Side-chain swaps in a nanobody designed against a lipocalin-like protein

The target is a lipocalin-like protein from Marinigracilibium pacificum. Its site lies mainly on strands, where hydrophobic side chains mix with polar and acidic ones, and extends to acidic loops and a short helical stretch. The binder is a 115-residue nanobody, numbered sequentially along its chain rather than by an antibody scheme.

Target sequence: MLKKSYFLIFACLFVFGLASCGNEEVVNSPLIGTKWIESKMVSENCDDPELNEIDDTGCSDGFCQNLTFTQSTIIHEFVENGQATVDDGPGLPYESDGTYIYADGEKFKYKIEGDKLTIYFDSKSEGDACDEYVVFVAEN

Starting binder: QVQLVESGGALVQPGGSLRLSCAASGFRSRKYYVRWYRQAPGKEREWVAGMSFIMGFKSYEDSVKGRFTISRDDARNTVYLQMNSLKPEDTAVYYCNVRRKGEYWGQGTQVTVSS

The predicted pose of the binder on its target:
Amino acid sequence: MLKKSYFLIFACLFVFGLASCGNEEVVNSPLIGTKWIESKMVSENCDDPELNEIDDTGCSDGFCQNLTFTQSTIIHEFVENGQATVDDGPGLPYESDGTYIYADGEKFKYKIEGDKLTIYFDSKSEGDACDEYVVFVAEN
Amino acid sequence: QVQLVESGGALVQPGGSLRLSCAASGFRSRKYYVRWYRQAPGKEREWVAGMSFIMGFKSYEDSVKGRFTISRDDARNTVYLQMNSLKPEDTAVYYCNVRRKGEYWGQGTQVTVSS
Repeated sequence: MLKKSYFLIFACLFVFGLASCGNEEVVNSPLIGTKWIESKMVSENCDDPELNEIDDTGCSDGFCQNLTFTQSTIIHEFVENGQATVDDGPGLPYESDGTYIYADGEKFKYKIEGDKLTIYFDSKSEGDACDEYVVFVAEN
Repeated sequence: QVQLVESGGALVQPGGSLRLSCAASGFRSRKYYVRWYRQAPGKEREWVAGMSFIMGFKSYEDSVKGRFTISRDDARNTVYLQMNSLKPEDTAVYYCNVRRKGEYWGQGTQVTVSS
């Protein structure tokens, strides 16, 4: 049911027309409440074509990682032979703008296509030899 | 061929600090999970800390939380374990471990915490 939030506008900045103070309701909507299981890792468009690689073992080799997105944090688990390694603390705070995940002073391009989440962690502008990313599949 | 070489182990007094290094070579990609393990005399090897290559996620065994910090320098292919507030119970051989398709271990570096 709808929760009323008629709390006083804190006037995050006194600007006419700024009606939203306090918590933005959903900046990270497509990610919130989702859990993702590692499916594959890809290196492509490498300066050296022999470095191109697709590793699609995911969890089938008994070792993988999972991501859970809460309202405000990413919870990470390493899974080895069905046993999770404890994540450090309450998870990693994040924000998202529909194109990037911002966490720990870094930004990571991402996209969601059906039941797949792709997170990119390299770029050619940094002198890296490859475009690299990880594909996760939604847990249901 | 993959090689992991640990360094930085030393004798230190309780409450002291050390930084361990693990130089990695022979990997063609930076997509690997890095972990530190330790083994005290007469005990089984135990996991200490781990770090993902995605978003820099880090995890720690309960007894070292707040005292140890894992980090990596991708440009140098080197992983670090900063160990603060060392206790005699931290005395062990520390091993760097890398996992991706295979699993690789370094030779170990001895840390001794004693008065």

All structures and binding changes described here are computational predictions, and none is measured. In the starting complex, the binder's CDR2 lies against hydrophobic target residues such as L67, I74, F108 and F136, while basic residues in CDR1 and CDR3 pair with the target's E53, D55, D61, E80 and D128. Each variant is built on the current lead, initially the starting binder, and compared with it.

1. The K31F/R35Q variant is set against the current lead, and its predicted binding is essentially indistinguishable. Both swaps lie in CDR1. F31 gives up the lysine's hydrogen bond to target S43, keeps contact with M41 and F121, and adds packing on E132 and V134. Q35, being uncharged, loses the salt bridge to target E80, while binder R30 gains one to E132. Gains and losses may cancel, and neither swap is kept.

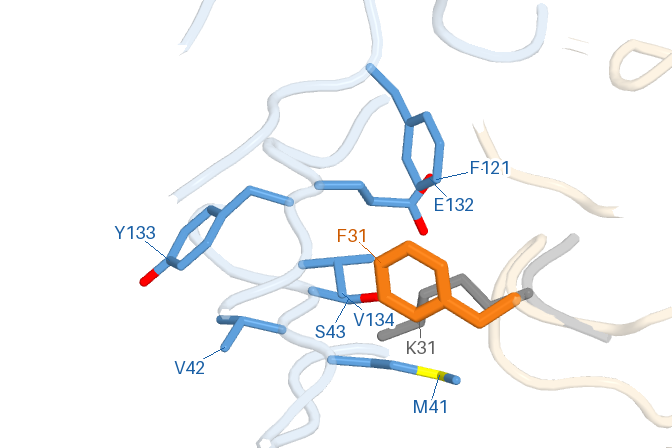
Binder swap K31F near target M41, S43, F121, E132 and V134, with the old side chain gray, the new one orange and target residues blue. Each close-up shows one of several predicted models, with close polar atoms joined by dashes; the text goes by what most predictions agree on, which may be fewer bonds.

2. Y33Q/R100A reads as a loss for predicted binding. In CDR1, Y33 hydrogen-bonds to target E38 and Q65 and packs against F63, Q65 and F78, whereas glutamine only grazes Q65. In CDR3, alanine cannot replace the salt bridges from R100 to target E53 and D55. The pose also shifts. Either loss could be responsible, and the variant is dropped.

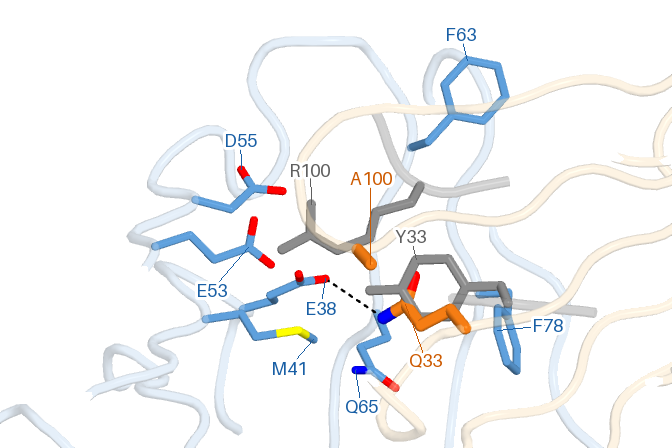
Y33Q/R100A with target E38, E53, D55, F63, Q65 and F78.

3. For F53Y/R99I, the computed consequence is a gain in binding. In CDR2, F53 packs on target M41, F121 and V134; tyrosine instead packs on M41 and Q65 and hydrogen-bonds to E38, as its added hydroxyl allows. In CDR3, I99 surrenders the arginine's salt bridge to target D61 but stays against F63, a natural partner for a hydrophobic side chain. Binder R28 also gains a salt bridge to target D48. The swaps cannot be credited separately, and both enter the current lead.

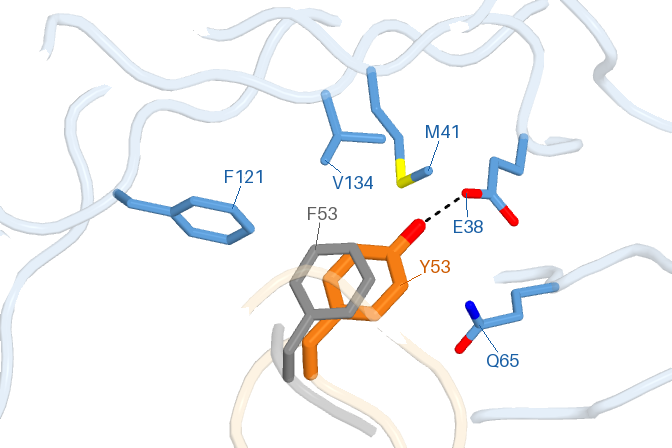
F53Y with target E38, M41, Q65, F121 and V134.

4. The verdict on Y33D is reduced predicted binding. In the current lead, Y33 simply packs on target F78. Aspartate retains that contact and adds a hydrogen bond to Q65, so the contacts alone do not explain the loss. Plausibly, a small negative group is a poor substitute for a ring beside a phenylalanine on an acidic surface. Y33 stays.

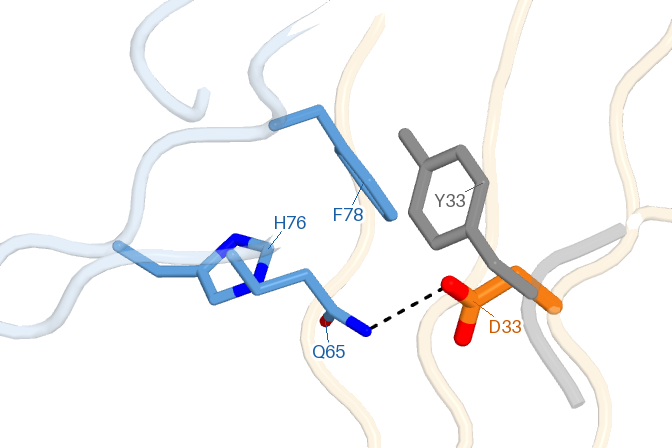
Y33D with target Q65, H76 and F78.

5. Here Y33I/K58E is examined, and modelled binding is about unchanged. I33 packs on target F63 and Q65 as well as F78. In CDR2, K58 only brushes target D87, and glutamate finds no lasting partner. The pose shifts: binder R19 gains a salt bridge to target E126, while binder R35 loses its bridge to E80. A hydrophobic residue at 33 may be tolerable, but the variant is not adopted.

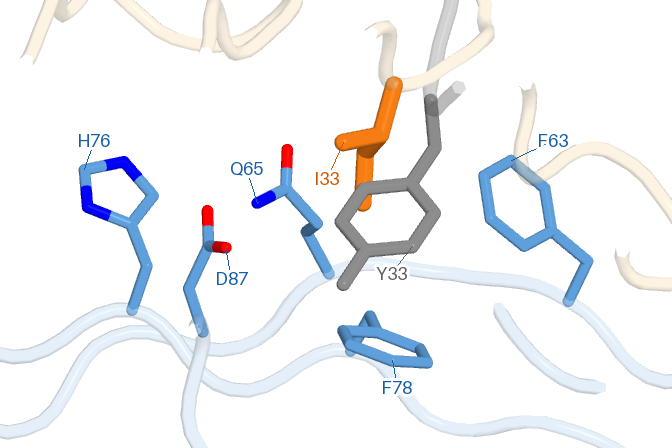
Y33I with target F63, Q65, H76, F78 and D87.

6. Modelling R35K/E103R suggests poorer binding. Binder E103, in CDR3, packs on target F63 and sits near the like-charged E80. Arginine turns that apparent repulsion into a salt bridge but no longer packs on F63. Meanwhile K35 fails to hold the bridge R35 made to E80, and binder K101 loses its bridge to target E53. E80 thus only changes partners, which may be too little to offset the losses. Both swaps are discarded.

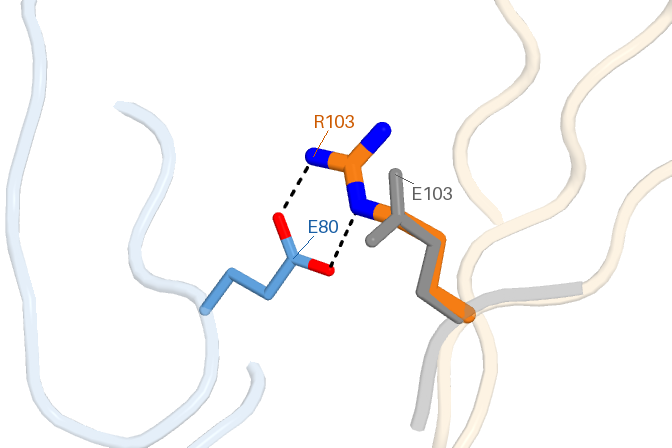
E103R beside target E80, with the old binder superimposed on the new pose.

7. The K31R variant is compared with the current lead, and its predicted binding is superior. K31 packs on target M41 and E132 and hydrogen-bonds to S43 and the backbone of V42. Arginine exchanges those hydrogen bonds for salt bridges to E126 and E132, and packs on M41 and F121. Its longer reach and broad guanidinium group probably suit these acids, while its stem serves the hydrophobic neighbours. This lone swap joins the current lead.

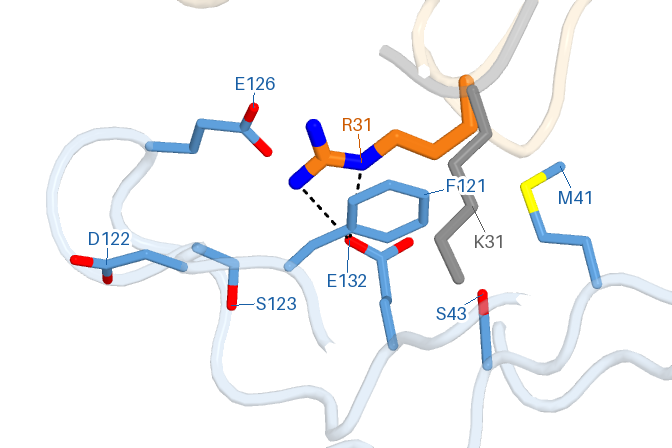
K31R with target M41, S43, F121, E126 and E132.

8. Y33N/M55F appears to make little difference to predicted binding. N33 keeps contact with target F78, adds F63 and hydrogen-bonds to Q65, while binder Y53 loses its own bond to Q65. In CDR2, F55 occupies the methionine's hydrophobic patch of target I74, I101, F108 and I119 and also reaches L92. The patch seems to accommodate a ring, although opposing effects of the swaps cannot be excluded. The current lead stands.

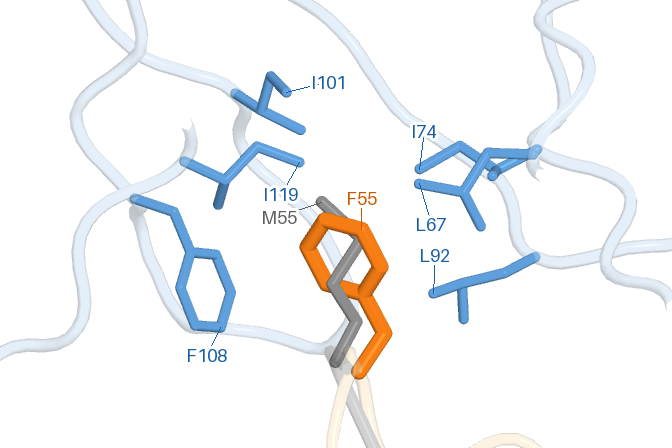
M55F among target L67, I74, L92, I101, F108 and I119.

9. For R28K/Y33N, the computed result is a loss in binding. In CDR1, R28 hydrogen-bonds to the backbone of target E50, whereas lysine makes only glancing contact with E50, L51 and E53. N33 again bonds to target Q65 as binder Y53 lets go of it, so that bond is transferred rather than added. Compared with variant 8, this variant has R28K and lacks M55F, and either difference could matter. It is set aside.

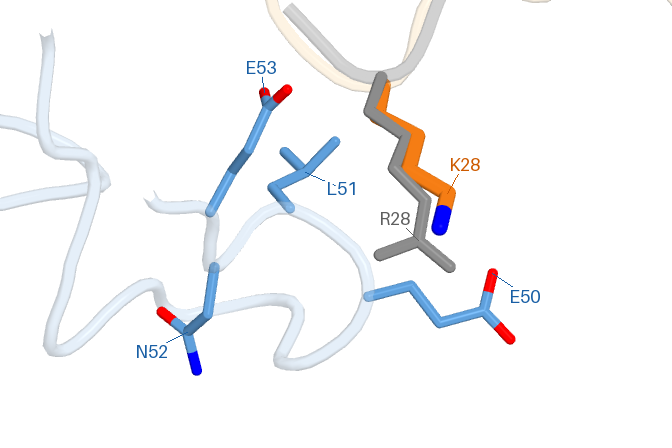
R28K with target E50, L51, N52 and E53.

10. The verdict on R28F/R31S is weaker predicted binding. F28 loses the backbone hydrogen bond to target E50 and scarcely meets L51 and E53. S31 touches target M41 and hydrogen-bonds to E132, but lacks the arginine's salt bridges and its packing on F121. Binder R100 also separates from target D55. Given variant 7, losing R31 is a likely contributor, though it is not isolated here. Neither swap is retained.

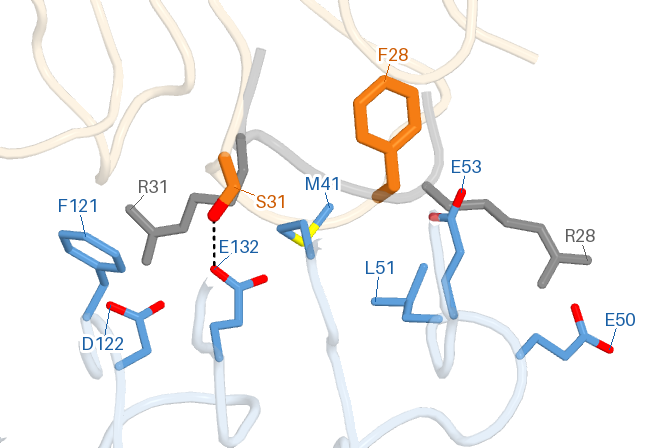
R28F/R31S with target M41, E50, L51, E53, F121 and E132.

11. Here R28K/R30K is examined, and computed binding is largely unaffected. This time K28 preserves the hydrogen bond to the backbone of target E50. K30, also in CDR1, loses the arginine's salt bridge to target D128, while binder R31 gains one to D122. Neighbouring acids may offer this positively charged loop alternative pairings. The current lead is unchanged.

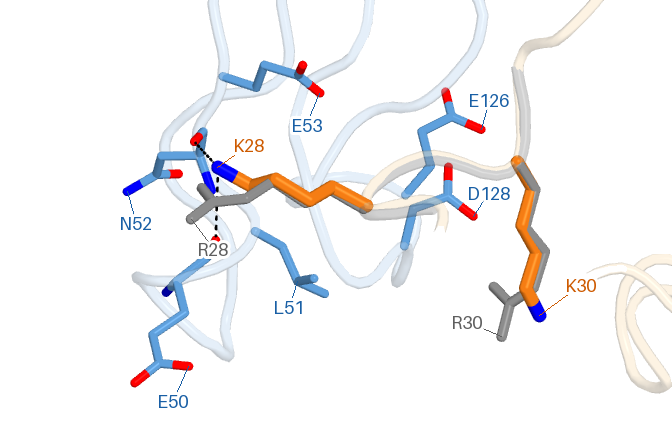
R28K/R30K with target E50, L51, E53, E126 and D128.

12. Modelling R28K/R100K suggests better binding. K28 drops the backbone hydrogen bond and only skims target E50 and L51. K100 reproduces the arginine's salt bridges to target E53 and D55 and its packing on D55. Binder S29 gains a hydrogen bond to E53, while binder K101 loses its bridge there. These contacts do not clearly explain the gain. R28K brings no improvement in its earlier pairings, which hints at K100 without proving its role. Both swaps enter the current lead.

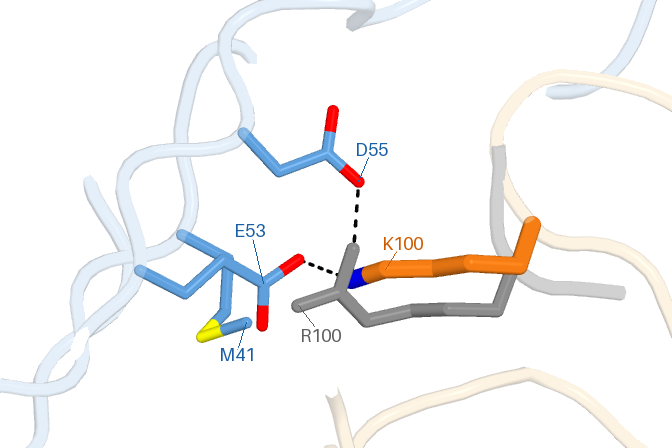
R100K with target M41, E53 and D55.

13. The Y33R variant is set against the current lead, and its predicted binding is inferior. Arginine extends the packing from target F78 to F63 and Q65, yet forms no salt bridge. Placing an unpaired charge among aromatic residues may cost more than the extra contact returns. Tyrosine is kept.

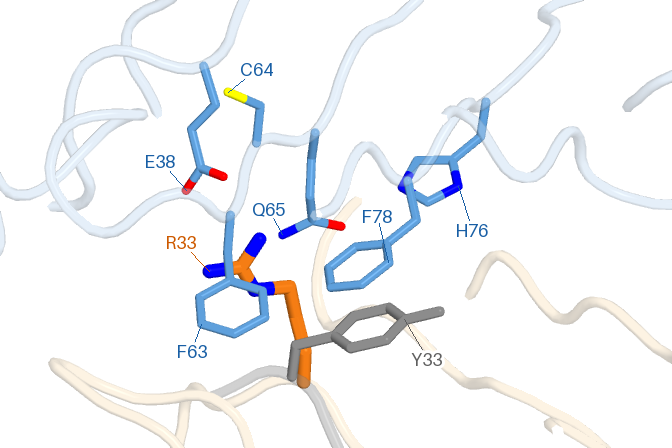
Y33R with target E38, F63, Q65, H76 and F78.

14. Y33H/K58D reads as a large loss for predicted binding. H33 packs on target Q65 and F78 and hydrogen-bonds to Q65. K58 lightly touches target D87 and D88, whereas aspartate has no stable contact. Binder I54, F57 and K100 lose packing on target L67, D87 and D55, respectively. Charge repulsion at 58 is conceivable, but variant 5 tolerates glutamate there, so the cause remains uncertain. The variant is dropped.

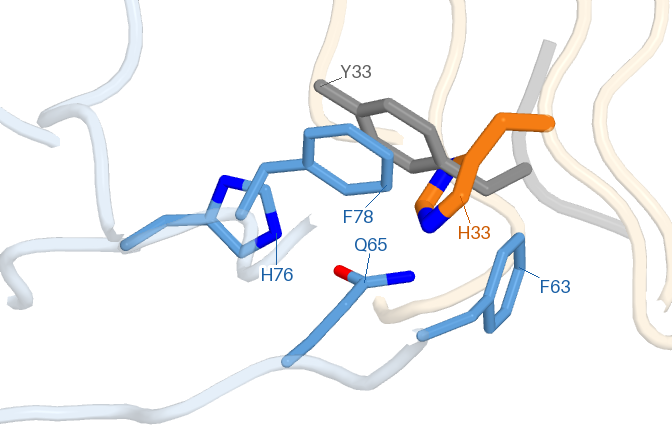
Y33H with target F63, Q65, H76 and F78.

15. For R35S/K100R, the computed consequence is a steep fall in binding. Serine is too short and uncharged to keep the salt bridge to target E80. The restored R100 still bridges to target E53 and D55 but does not pack on D55, and binder S29 loses its bond to E53. Since variant 1 loses the E80 bridge without a net penalty, that loss alone may not account for the fall. Neither swap is carried forward.

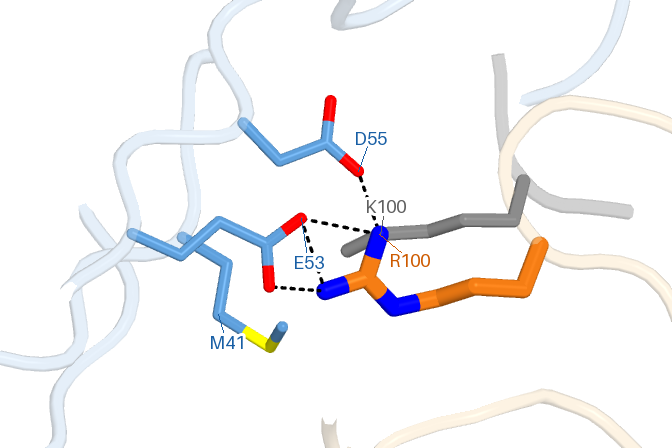
K100R with target M41, E53 and D55.

16. The verdict on S29R/Y33N is sharply reduced predicted binding. In CDR1, S29 hydrogen-bonds to target E53; arginine instead packs on M41 and D55 and forms a salt bridge to D55. Binder K100 loses its packing on D55, suggesting that the basic side chains compete. N33 contacts target F63 and F78 and once more bonds to Q65 in place of binder Y53. The swaps are not separated, and both are discarded.

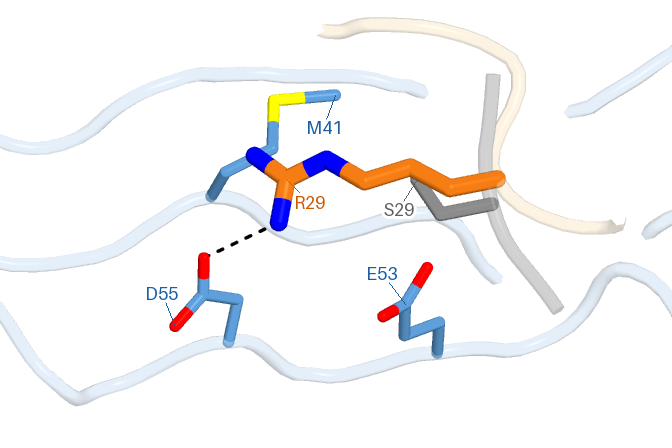
S29R with target M41, E53 and D55.

The best design overall is variant 12, which carries R28K/K31R/F53Y/R99I/R100K. It is predicted to bind far better than the starting binder, and its modelled interface is confident.

Final binder: QVQLVESGGALVQPGGSLRLSCAASGFKSRRYYVRWYRQAPGKEREWVAGMSYIMGFKSYEDSVKGRFTISRDDARNTVYLQMNSLKPEDTAVYYCNVIKKGEYWGQGTQVTVSS

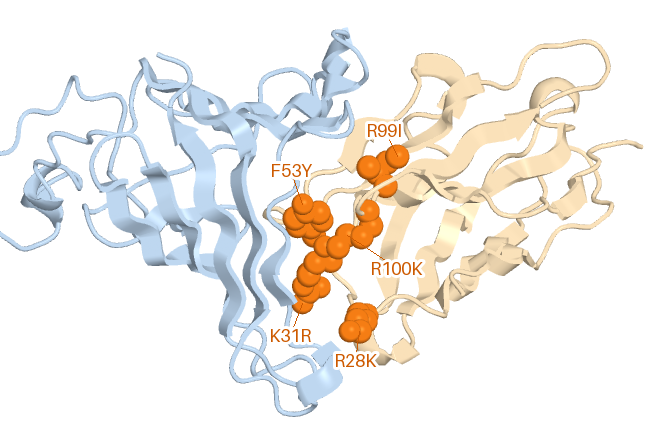
The final complex, with the target pale blue, the binder pale orange and side chains that differ from the start as orange spheres.

The predictions favor a binder that covers this target's hydrophobic residues and places positive charges where its acids can pair with them. In CDR2, binder I54, M55 and F57 supply nonpolar bulk against target L67, I74, L92, F108, V134 and F136, while Y53 combines packing on M41 with hydrogen bonds to E38 and Q65. Binder Y33 and I99 cover target F78, with I99 also on F63. Among the charged positions, the clearest preference is arginine at binder 31, reaching target E126 and E132. The favored design also pairs binder K100 with target E53 and D55, and R35 with E80, although the evidence there comes from combined swaps. Binder 28 and 30 appear more tolerant.

The predictions disfavor either charge at binder 33, where no replacement tried improves on tyrosine. More tentatively, they disfavor short side chains at 31, 35 and 100, and a bulky basic residue at 29. A new hydrogen bond or salt bridge appears to offer little when another binder residue gives up the same target partner.